Side-chain changes in a minibinder against a Tuberaceae peptidase C15

The target, a pyroglutamyl peptidase I-like protein: MTDQPPKKDITIYLTGFGPFRRHTQNSSWAITSSFLPHTTIHTETHAITLQPHPHWLKVAYATVTSEIPPLHTATDNEFDYILHVGLGKAGGYHLERRAFEDGYVFGDVDGKVPGGADAAPERGIMHSEGEERREPGGREFGCALDLQWVVEGVEKFEPEETPGKELPIKVSDDAGRFLCEFIYYTSLKAACEKEGNGKLKSEKVLFMHVPPLAEPFGVETGRKVLIEVAKGMVKAGEERKVVS

The starting 93-residue minibinder: GRAQLEQFLKDLKALQDKVGKELERLMKKLGLSPAAVRFVRSIYKSIENFYTDDVEEFMENGDPAETDEFIEELMREFFQIVRNLIAIIYRLR

Backbone model:
Amino acid sequence: MTDQPPKKDITIYLTGFGPFRRHTQNSSWAITSSFLPHTTIHTETHAITLQPHPHWLKVAYATVTSEIPPLHTATDNEFDYILHVGLGKAGGYHLERRAFEDGYVFGDVDGKVPGGADAAPERGIMHSEGEERREPGGREFGCALDLQWVVEGVEKFEPEETPGKELPIKVSDDAGRFLCEFIYYTSLKAACEKEGNGKLKSEKVLFMHVPPLAEPFGVETGRKVLIEVAKGMVKAGEERKVVS
Amino acid sequence: GRAQLEQFLKDLKALQDKVGKELERLMKKLGLSPAAVRFVRSIYKSIENFYTDDVEEFMENGDPAETDEFIEELMREFFQIVRNLIAIIYRLR
């Protein structure tokens, strides 16, 4: 008879984007929606439930502004982690390290740019007595997880769709200055505000770019990569939460 | 078709180079700090890369009958983005 402690339950919320311009199919939604209504992954120490957002996110700044902060503040939607997924460049997967507060010049599907994202240029360069200064792009928010360690875990995975090759996955420092970066910034800001410690980094929020759906990067490969990233987030995050 | 899109890419790159030079002159005229100049340059680099991907996707998967419409839409979007960047440049002064 085993005396192992019961597995800890972890919930990771997932979001993906809908169509944008001539991209009638968005790989981020195809992958994240494949886990609906939810999917539980078991490791030796955790039961990880992947909970997709019930619909794709419109590629619009207003949609992100209205739908993302409540994920962090609602008492009936408590999640341990949030993994935002978006369509990126062909050829591989990227875990994004950071997102800027300002600098969004690309119009969304409605032709809009952020008006209420605290992106005023005069606020982008601020100095106080002996304090850090802001860059012209405003505050830089980021993920506090060890992303290189997460990437290394995924690189050892050889899915059936690409046998004999490690998947190209990397940490990235440029999320693209569009809705993918904006959702990441918005979510990180909300997480940091809830944590209340004055930091601009959070372990709760990560963004992953996925390539377009094309061989060898089909939905099944994307699912397997996302599962391995989720496991890596939990490993990295839960090691740092041992405090009592 | 494809030849039309390849010529468009050449014309777009030439236009992007000219716009980039005009933005550099504007930033110098307005006296932007080195940090502000670097920020604007990073945004413009993203703009240049963005359209290459869109054109390549259209060449592989787009309807050739829609080529003129695609080009017109891209050009409208490009100029809108440049106007948005110019607004940022004036605010960084």
């Amino acid at each position: 008879m085993t005396d192992q402690p019961p597995k800890k339950d972890i919930t990771i919320y997932l979001t993906g984007f809908g169509p944008f311009r001539r991209h009638t199919q968005n790989s981020s939604w195809a992958i994240t929606s494949s886990f609906l209504p939810h999917t539980t992954i078991h490791t030796e120490t955790h039961a990880i439930t992947l909970q997709p957002h019930p619909h794709w996110l419109k590629v619009a700044y207003a949609t992100v502004t209205s739908e993302i902060p409540p994920l962090h503040t609602a008492t009936d939607n408590e999640f341990d982690y949030i993994l935002h997924v978006g369509l990126g460049k062909a050829g591989g997967y990227h875990l994004e390290r950071r997102a800027f507060e300002d600098g969004y010049v690309f119009g969304d599907v409605d032709g809009k740019v952020p008006g209420g994202a605290d992106a005023a240029p005069e606020r982008g360069i601020m100095h106080s007595e002996g304090e850090e200064r802001r860059e012209p792009g405003g505050r830089e928010f980021g993920c506090a997880l060890d992303l290189q360690w997460v990437v290394e875990g995924v690189e050892k995975f050889e899915p059936e769709e690409t046998p004999g090759k490690e998947l190209p996955i990397k940490v990235s420092d440029d999320a693209g200055r569009f809705l993918c970066e904006f959702i990441y910034y918005t979510s990180l800001k909300a997480a940091c505000e809830k944590e209340g410690n004055g930091k601009l980094k959070s372990e709760k929020v990560l963004f992953m770019h996925v390539p377009p759906l094309a061989e060898p990067f089909g939905v099944e490969t994307g699912r397997k990569v996302l599962i391995e990233v989720a496991k890596g987030m939990v490993k990295a995050g839960e090691e740092r939460k041992v405090v009592s | 078709g494809r030849a039309q899109l390849e010529q468009f890419l050449k014309d777009l790159k030439a236009l992007q180079d000219k716009v980039g030079k005009e933005l550099e002159r504007l930033m110098k005229k307005l006296g932007l700090s080195p940090a502000a100049v670097r920020f604007v340059r990073s945004i413009y680099k993203s703009i240049e890369n963005f359209y290459t991907d869109d054109v390549e996707e259209f060449m592989e998967n787009g309807d050739p009958a829609e080529t003129d419409e695609f080009i017109e839409e891209l050009m409208r979007e490009f100029f809108q983005i440049v106007r948005n960047l110019i607004a940022i440049i004036y605010r960084l002064r």

The site is mostly loops. Binder helices 2 and 3 lie against a largely nonpolar stretch of the target (G103, V105, F106), with target P136 and R177 nearby and the basic pair R21 and R22 toward one end. All structures here are models, so read every effect on binding as a prediction. Each variant is compared with the baseline, the best design so far, and mutations are always in the binder.

1. I43V and F58W change helix 2, where I43 touches target G103 and V105, and F58 lies against target R22. Predicted affinity increases, and this becomes the baseline. V43 keeps only V105, while W58 stays on R22. A broader ring may suit the arginine's flat, charged end, though neither mutation is tested alone.

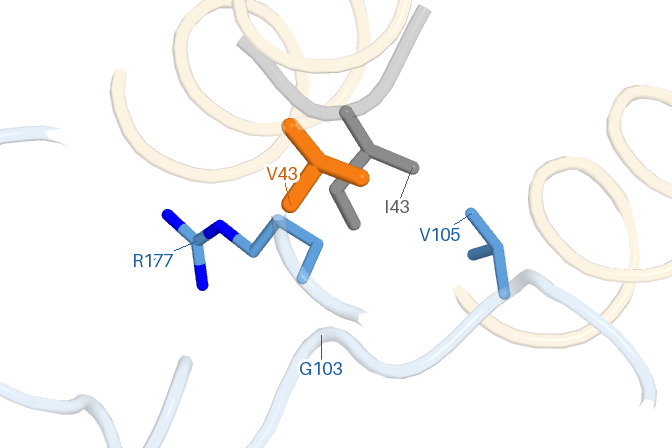
I43V beside target G103, V105 and R177, with the old side chain gray, the new one orange and target residues blue. In every panel, a dashed line is a polar contact in that particular model; the text counts only contacts that most of the models share.

2. S33M replaces a loop serine that grazes target P136, and E56F a helix 2 glutamate with no lasting target contact. The pair is predicted to impair binding and is dropped. Neither new side chain settles on the target. Exposed hydrophobic groups may be a cost, but the contacts don't explain the loss.

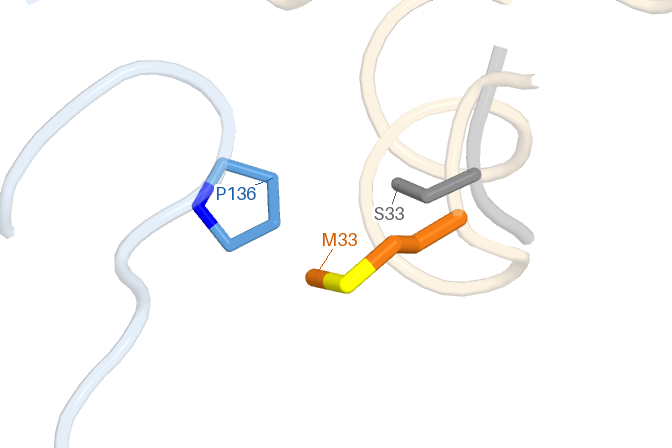
S33M with target P136.

3. V43N, W58E and F70Q remove nonpolar side chains from target V105 (position 43) and R22 (58, and 70 in helix 3). Computed binding goes down sharply, so the baseline stays. The model finds no reliable placement for the binder. Offering R22 an acid apparently cannot make up for so much lost packing.

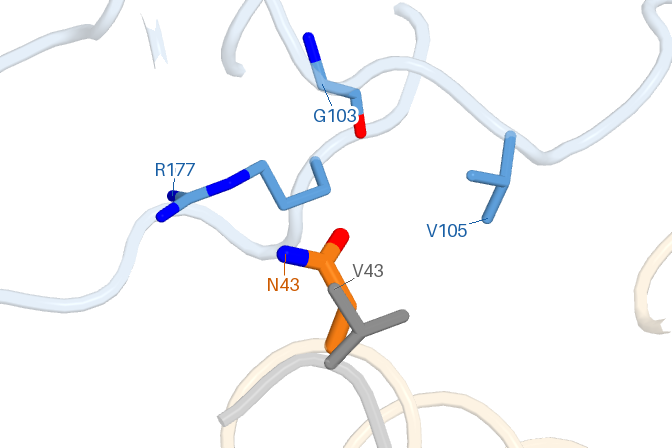
V43N with target G103, V105 and R177.

4. F39S and E56Y both fall in helix 2. F39 rests on target D102, G103 and G137, while E56 has no regular partner. The variant is far less likely to bind, by the model, and is discarded. No convincing pose emerges. I suspect the missing ring, since glycines expose backbone that a flat side chain can cover and serine cannot.

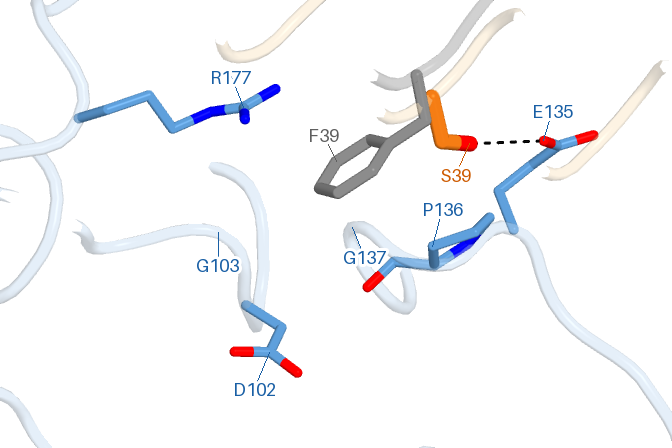
F39S with target D102, G103, E135, P136, G137 and R177.

5. F39Y adds a hydroxyl to that same ring, and E77M replaces the helix 3 glutamate paired with target R21. Predicted affinity decreases, and neither is kept. Y39 hydrogen-bonds to the target's G103 backbone and touches P136 and G137, but binder I88 loses G103. M77 merely leans on R21, so the lost salt bridge may outweigh the new bond.

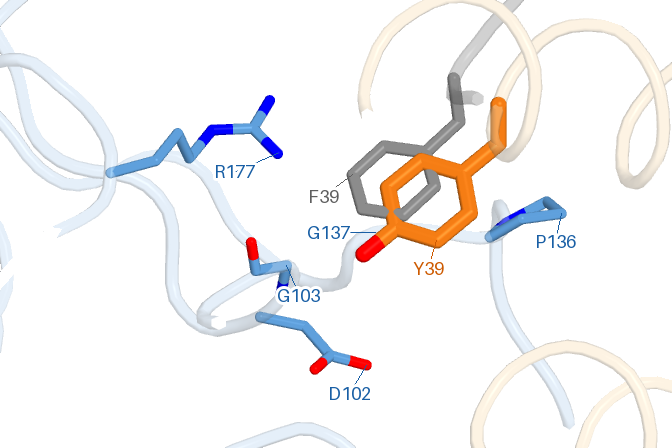
F39Y with target D102, G103, P136, G137 and R177.

6. A35I enlarges a helix 2 residue on target P136, and L85M swaps a helix 3 residue on target V105. Together they are predicted to destabilize the complex, leaving the baseline unchanged. Both keep their partners. Binder D53 gains a salt bridge to target K89, while binder F70 leaves R22. The new shapes may shift the helices, but the cause is unclear.

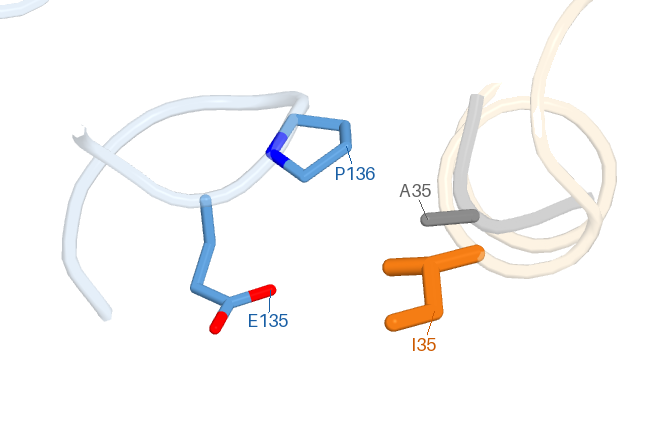
A35I with target E135 and P136.

7. I47M and F50M alter two helix 2 residues that sit against target F106. Computed binding goes down steeply, and the variant is set aside. Both methionines still reach F106, yet binder A36, E73 and L85 lose their contacts with P136, R22 and V105, respectively. Flexible chains probably brace this ring less well than a branched residue and an aromatic one.

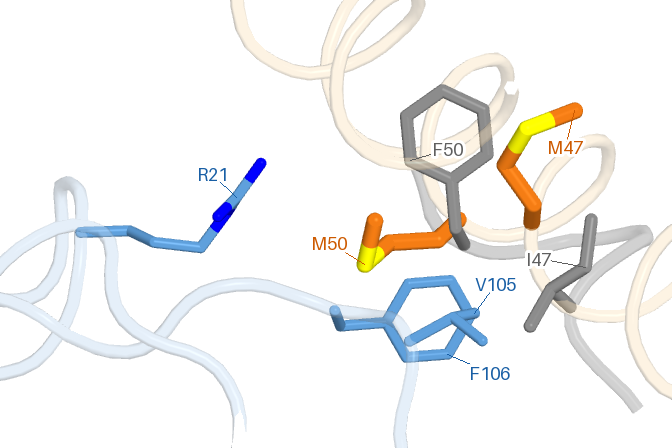
I47M and F50M with target R21, V105 and F106.

8. I81S and I88W are in helix 3, where I81 covers target V105 and F106, and I88 touches target G103. The pair is predicted to improve binding and becomes the baseline. S81 hardly reaches its partners, but W88 spreads over target D102, G103 and P136 and hydrogen-bonds to D102. Binder D53 and D54 also gain salt bridges to K89 and R22, while E73 loses its own to R22. Tryptophan, a broad ring with an NH donor, is the likelier contributor.

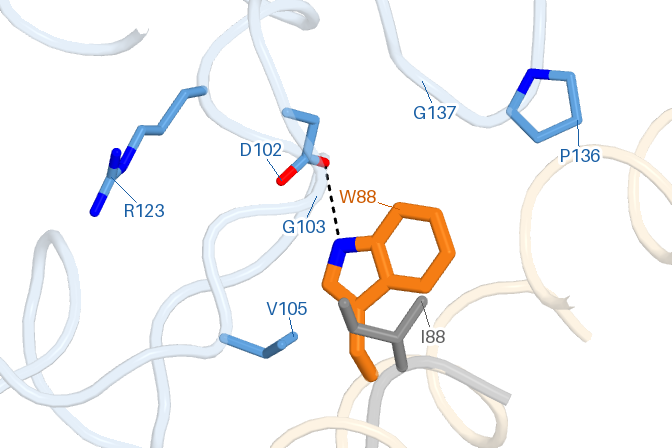
I88W with target D102, G103, V105, R123, P136 and G137.

9. A36E, V43I and S81V change residues that respectively touch target P136, touch V105, and skim V105 and F106. Predicted affinity increases, so all three carry forward. E36 stays on P136, the restored I43 contacts G103, and V81 fits against V105 and F106. Binder S46 gains a hydrogen bond to target D174. Renewed nonpolar packing at 81 plausibly helps, though its share is not isolated.

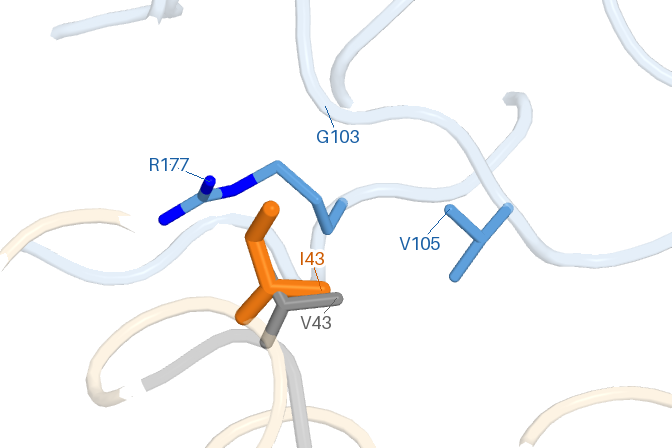
V43I with target G103, V105 and R177.

10. F39W enlarges a ring that now spans target F100, D102, G103, P136, G137 and R177. R93K changes the binder's last residue, which has no stable target contact. Computed binding is essentially unchanged, and the baseline holds. W39 gives up D102 and G103 but hydrogen-bonds to target E135, while binder S46 loses its bond to D174. It looks like an even trade.

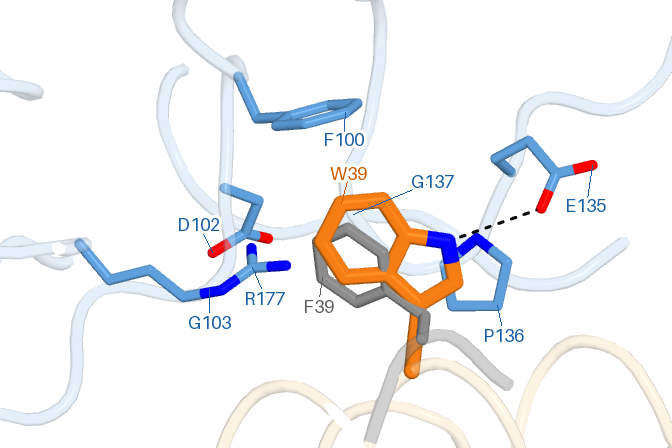
F39W with target F100, D102, G103, E135, P136, G137 and R177.

11. F39L, I43N and N84F replace that ring, the isoleucine on target G103, and a helix 3 asparagine hydrogen-bonded to the target's V105 backbone. The model makes this variant much less likely to bind, and it is dropped. It has no dependable pose. Phenylalanine cannot supply the asparagine's bond, and N43 again puts a polar group in a nonpolar spot, but any of the three could be responsible.

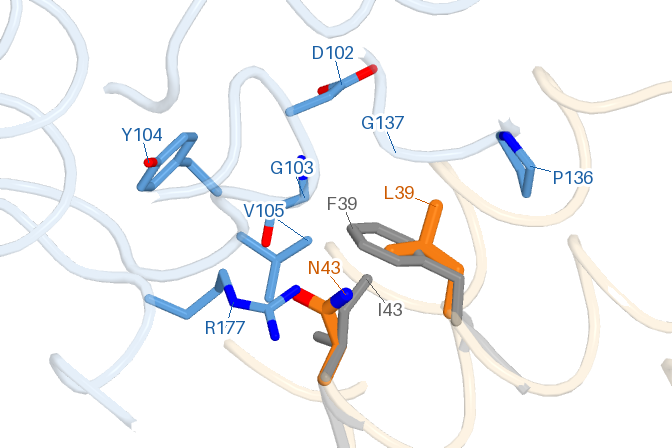
F39L and I43N, overlaid on the baseline's pose, with target D102, G103, Y104, V105, P136, G137 and R177.

12. F39V shrinks the same ring, and I47L moves the branch point of a residue on target F106. This is predicted to impair binding, so the baseline remains. L47 keeps F106, but V39 reaches only P136, and binder S42 loses its hydrogen bond to target R177. Valine seems too short to bridge these loops.

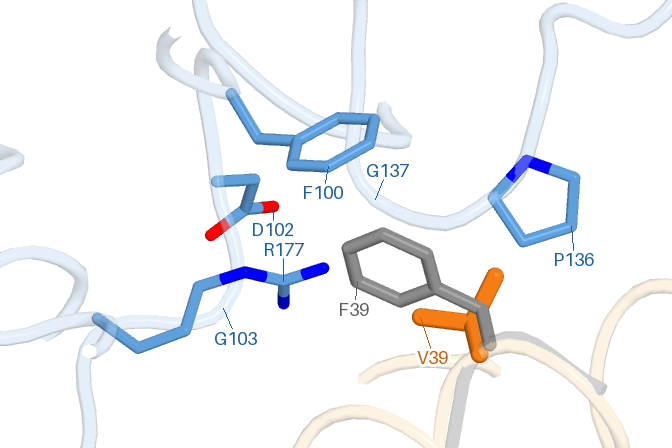
F39V with target F100, D102, G103, P136, G137 and R177.

13. E36A restores alanine against target P136, and I71E changes a helix 3 residue with no consistent target contact. Predicted affinity stays about level, and the baseline is retained. A36 touches P136 as glutamate does, which suggests that the charge at 36 adds little.

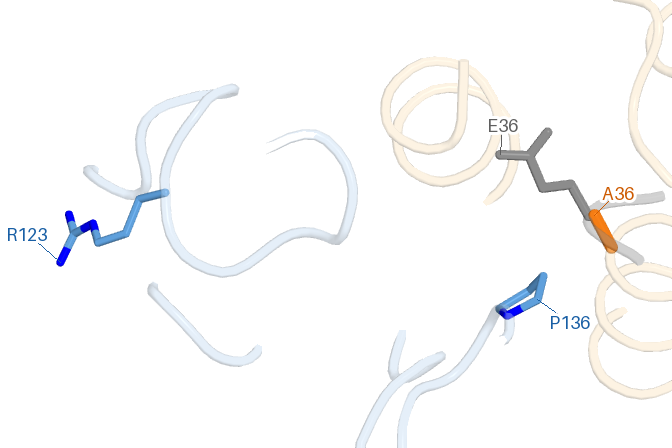
E36A with target R123 and P136.

14. E57I removes a helix 2 acid paired with target R22, and L92F enlarges a helix 3 residue that brushes target P136. Computed binding goes down, and neither mutation stays. I57 finds no partner, while F92 settles on P136 and binder R91 reaches target R123. The added packing apparently does not repay the lost salt bridge.

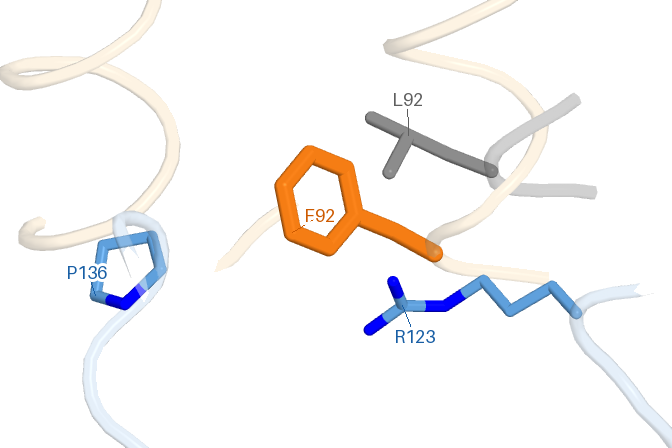
L92F with target R123 and P136.

15. S46D replaces a helix 2 serine that hydrogen-bonds to target D174 and touches G176 and R177. V81N replaces the valine on target V105 and F106. The variant is predicted to destabilize the complex and is not adopted. D46 forms a salt bridge with R177 but sits close to D174, which probably repels it. N81 hydrogen-bonds to the target's G107 backbone yet gives up V105, and binder Y51 loses F106.

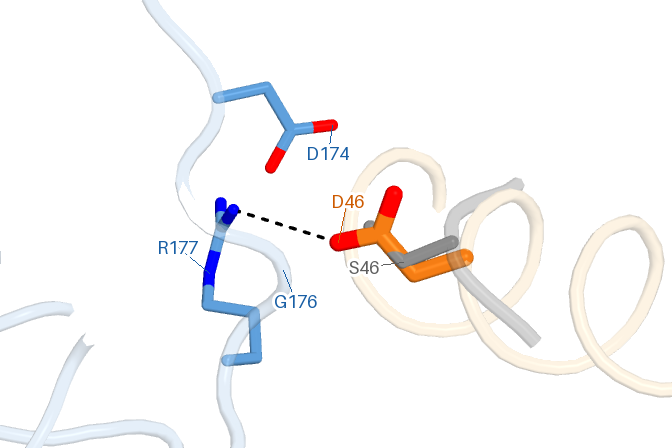
S46D with target D174, G176 and R177.

16. Y51P, L85N and R91L replace a helix 2 tyrosine on target F106, the leucine on target V105, and a helix 3 arginine just within reach of target G116, A117 and A120. Predicted affinity decreases greatly, and the baseline stands. The binder cannot be placed with confidence. Proline may disrupt helix 2 and N85 removes nonpolar surface, though their effects cannot be separated.

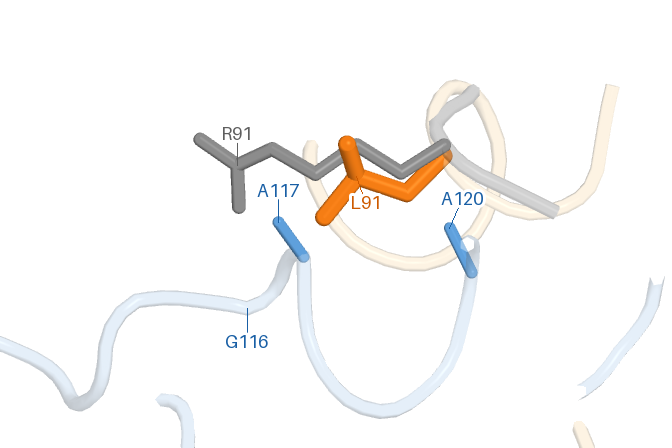
R91L, overlaid on the baseline's pose, with target G116, A117 and A120.

The best design overall is variant 9, which differs from the start by A36E, F58W, I81V and I88W. It is predicted to bind far better than the start, with a confidently modeled interface.

Its sequence: GRAQLEQFLKDLKALQDKVGKELERLMKKLGLSPAEVRFVRSIYKSIENFYTDDVEEWMENGDPAETDEFIEELMREFFQVVRNLIAWIYRLR

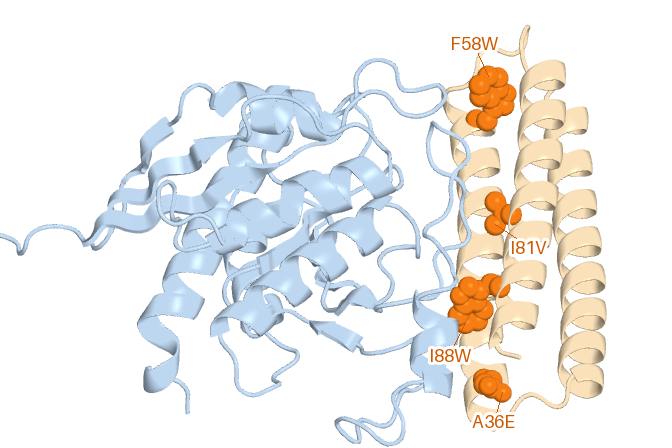
The final complex, with the target pale blue, the binder pale orange and side chains that differ from the start as orange spheres.

So what does this target want? Because the mutations come in groups, preferences at single positions are inferences. The predictions favor a large aromatic at binder 39, phenylalanine or tryptophan, to span the target loops around G103 and P136, with W88 alongside to reach D102. They also favor close nonpolar cover of target G103, V105 and F106, supplied by binder I43, I47, F50, Y51, V81 and L85.

Around that center, the favored design keeps neutral hydrogen-bonding residues: binder S42 for target R177, S46 for D174 and N84 for the V105 backbone. Target R21 and R22 are met by binder acids D54, E57 and E77, with W58 against R22.

The predictions argue against nonaromatic residues at 39, asparagine at 43, methionines at 47 and 50 together, an acid beside target D174, and proline within helix 2. Trading the acid at 57 or 77 for a hydrophobic residue also looks unfavorable, even when the variant gains contacts elsewhere.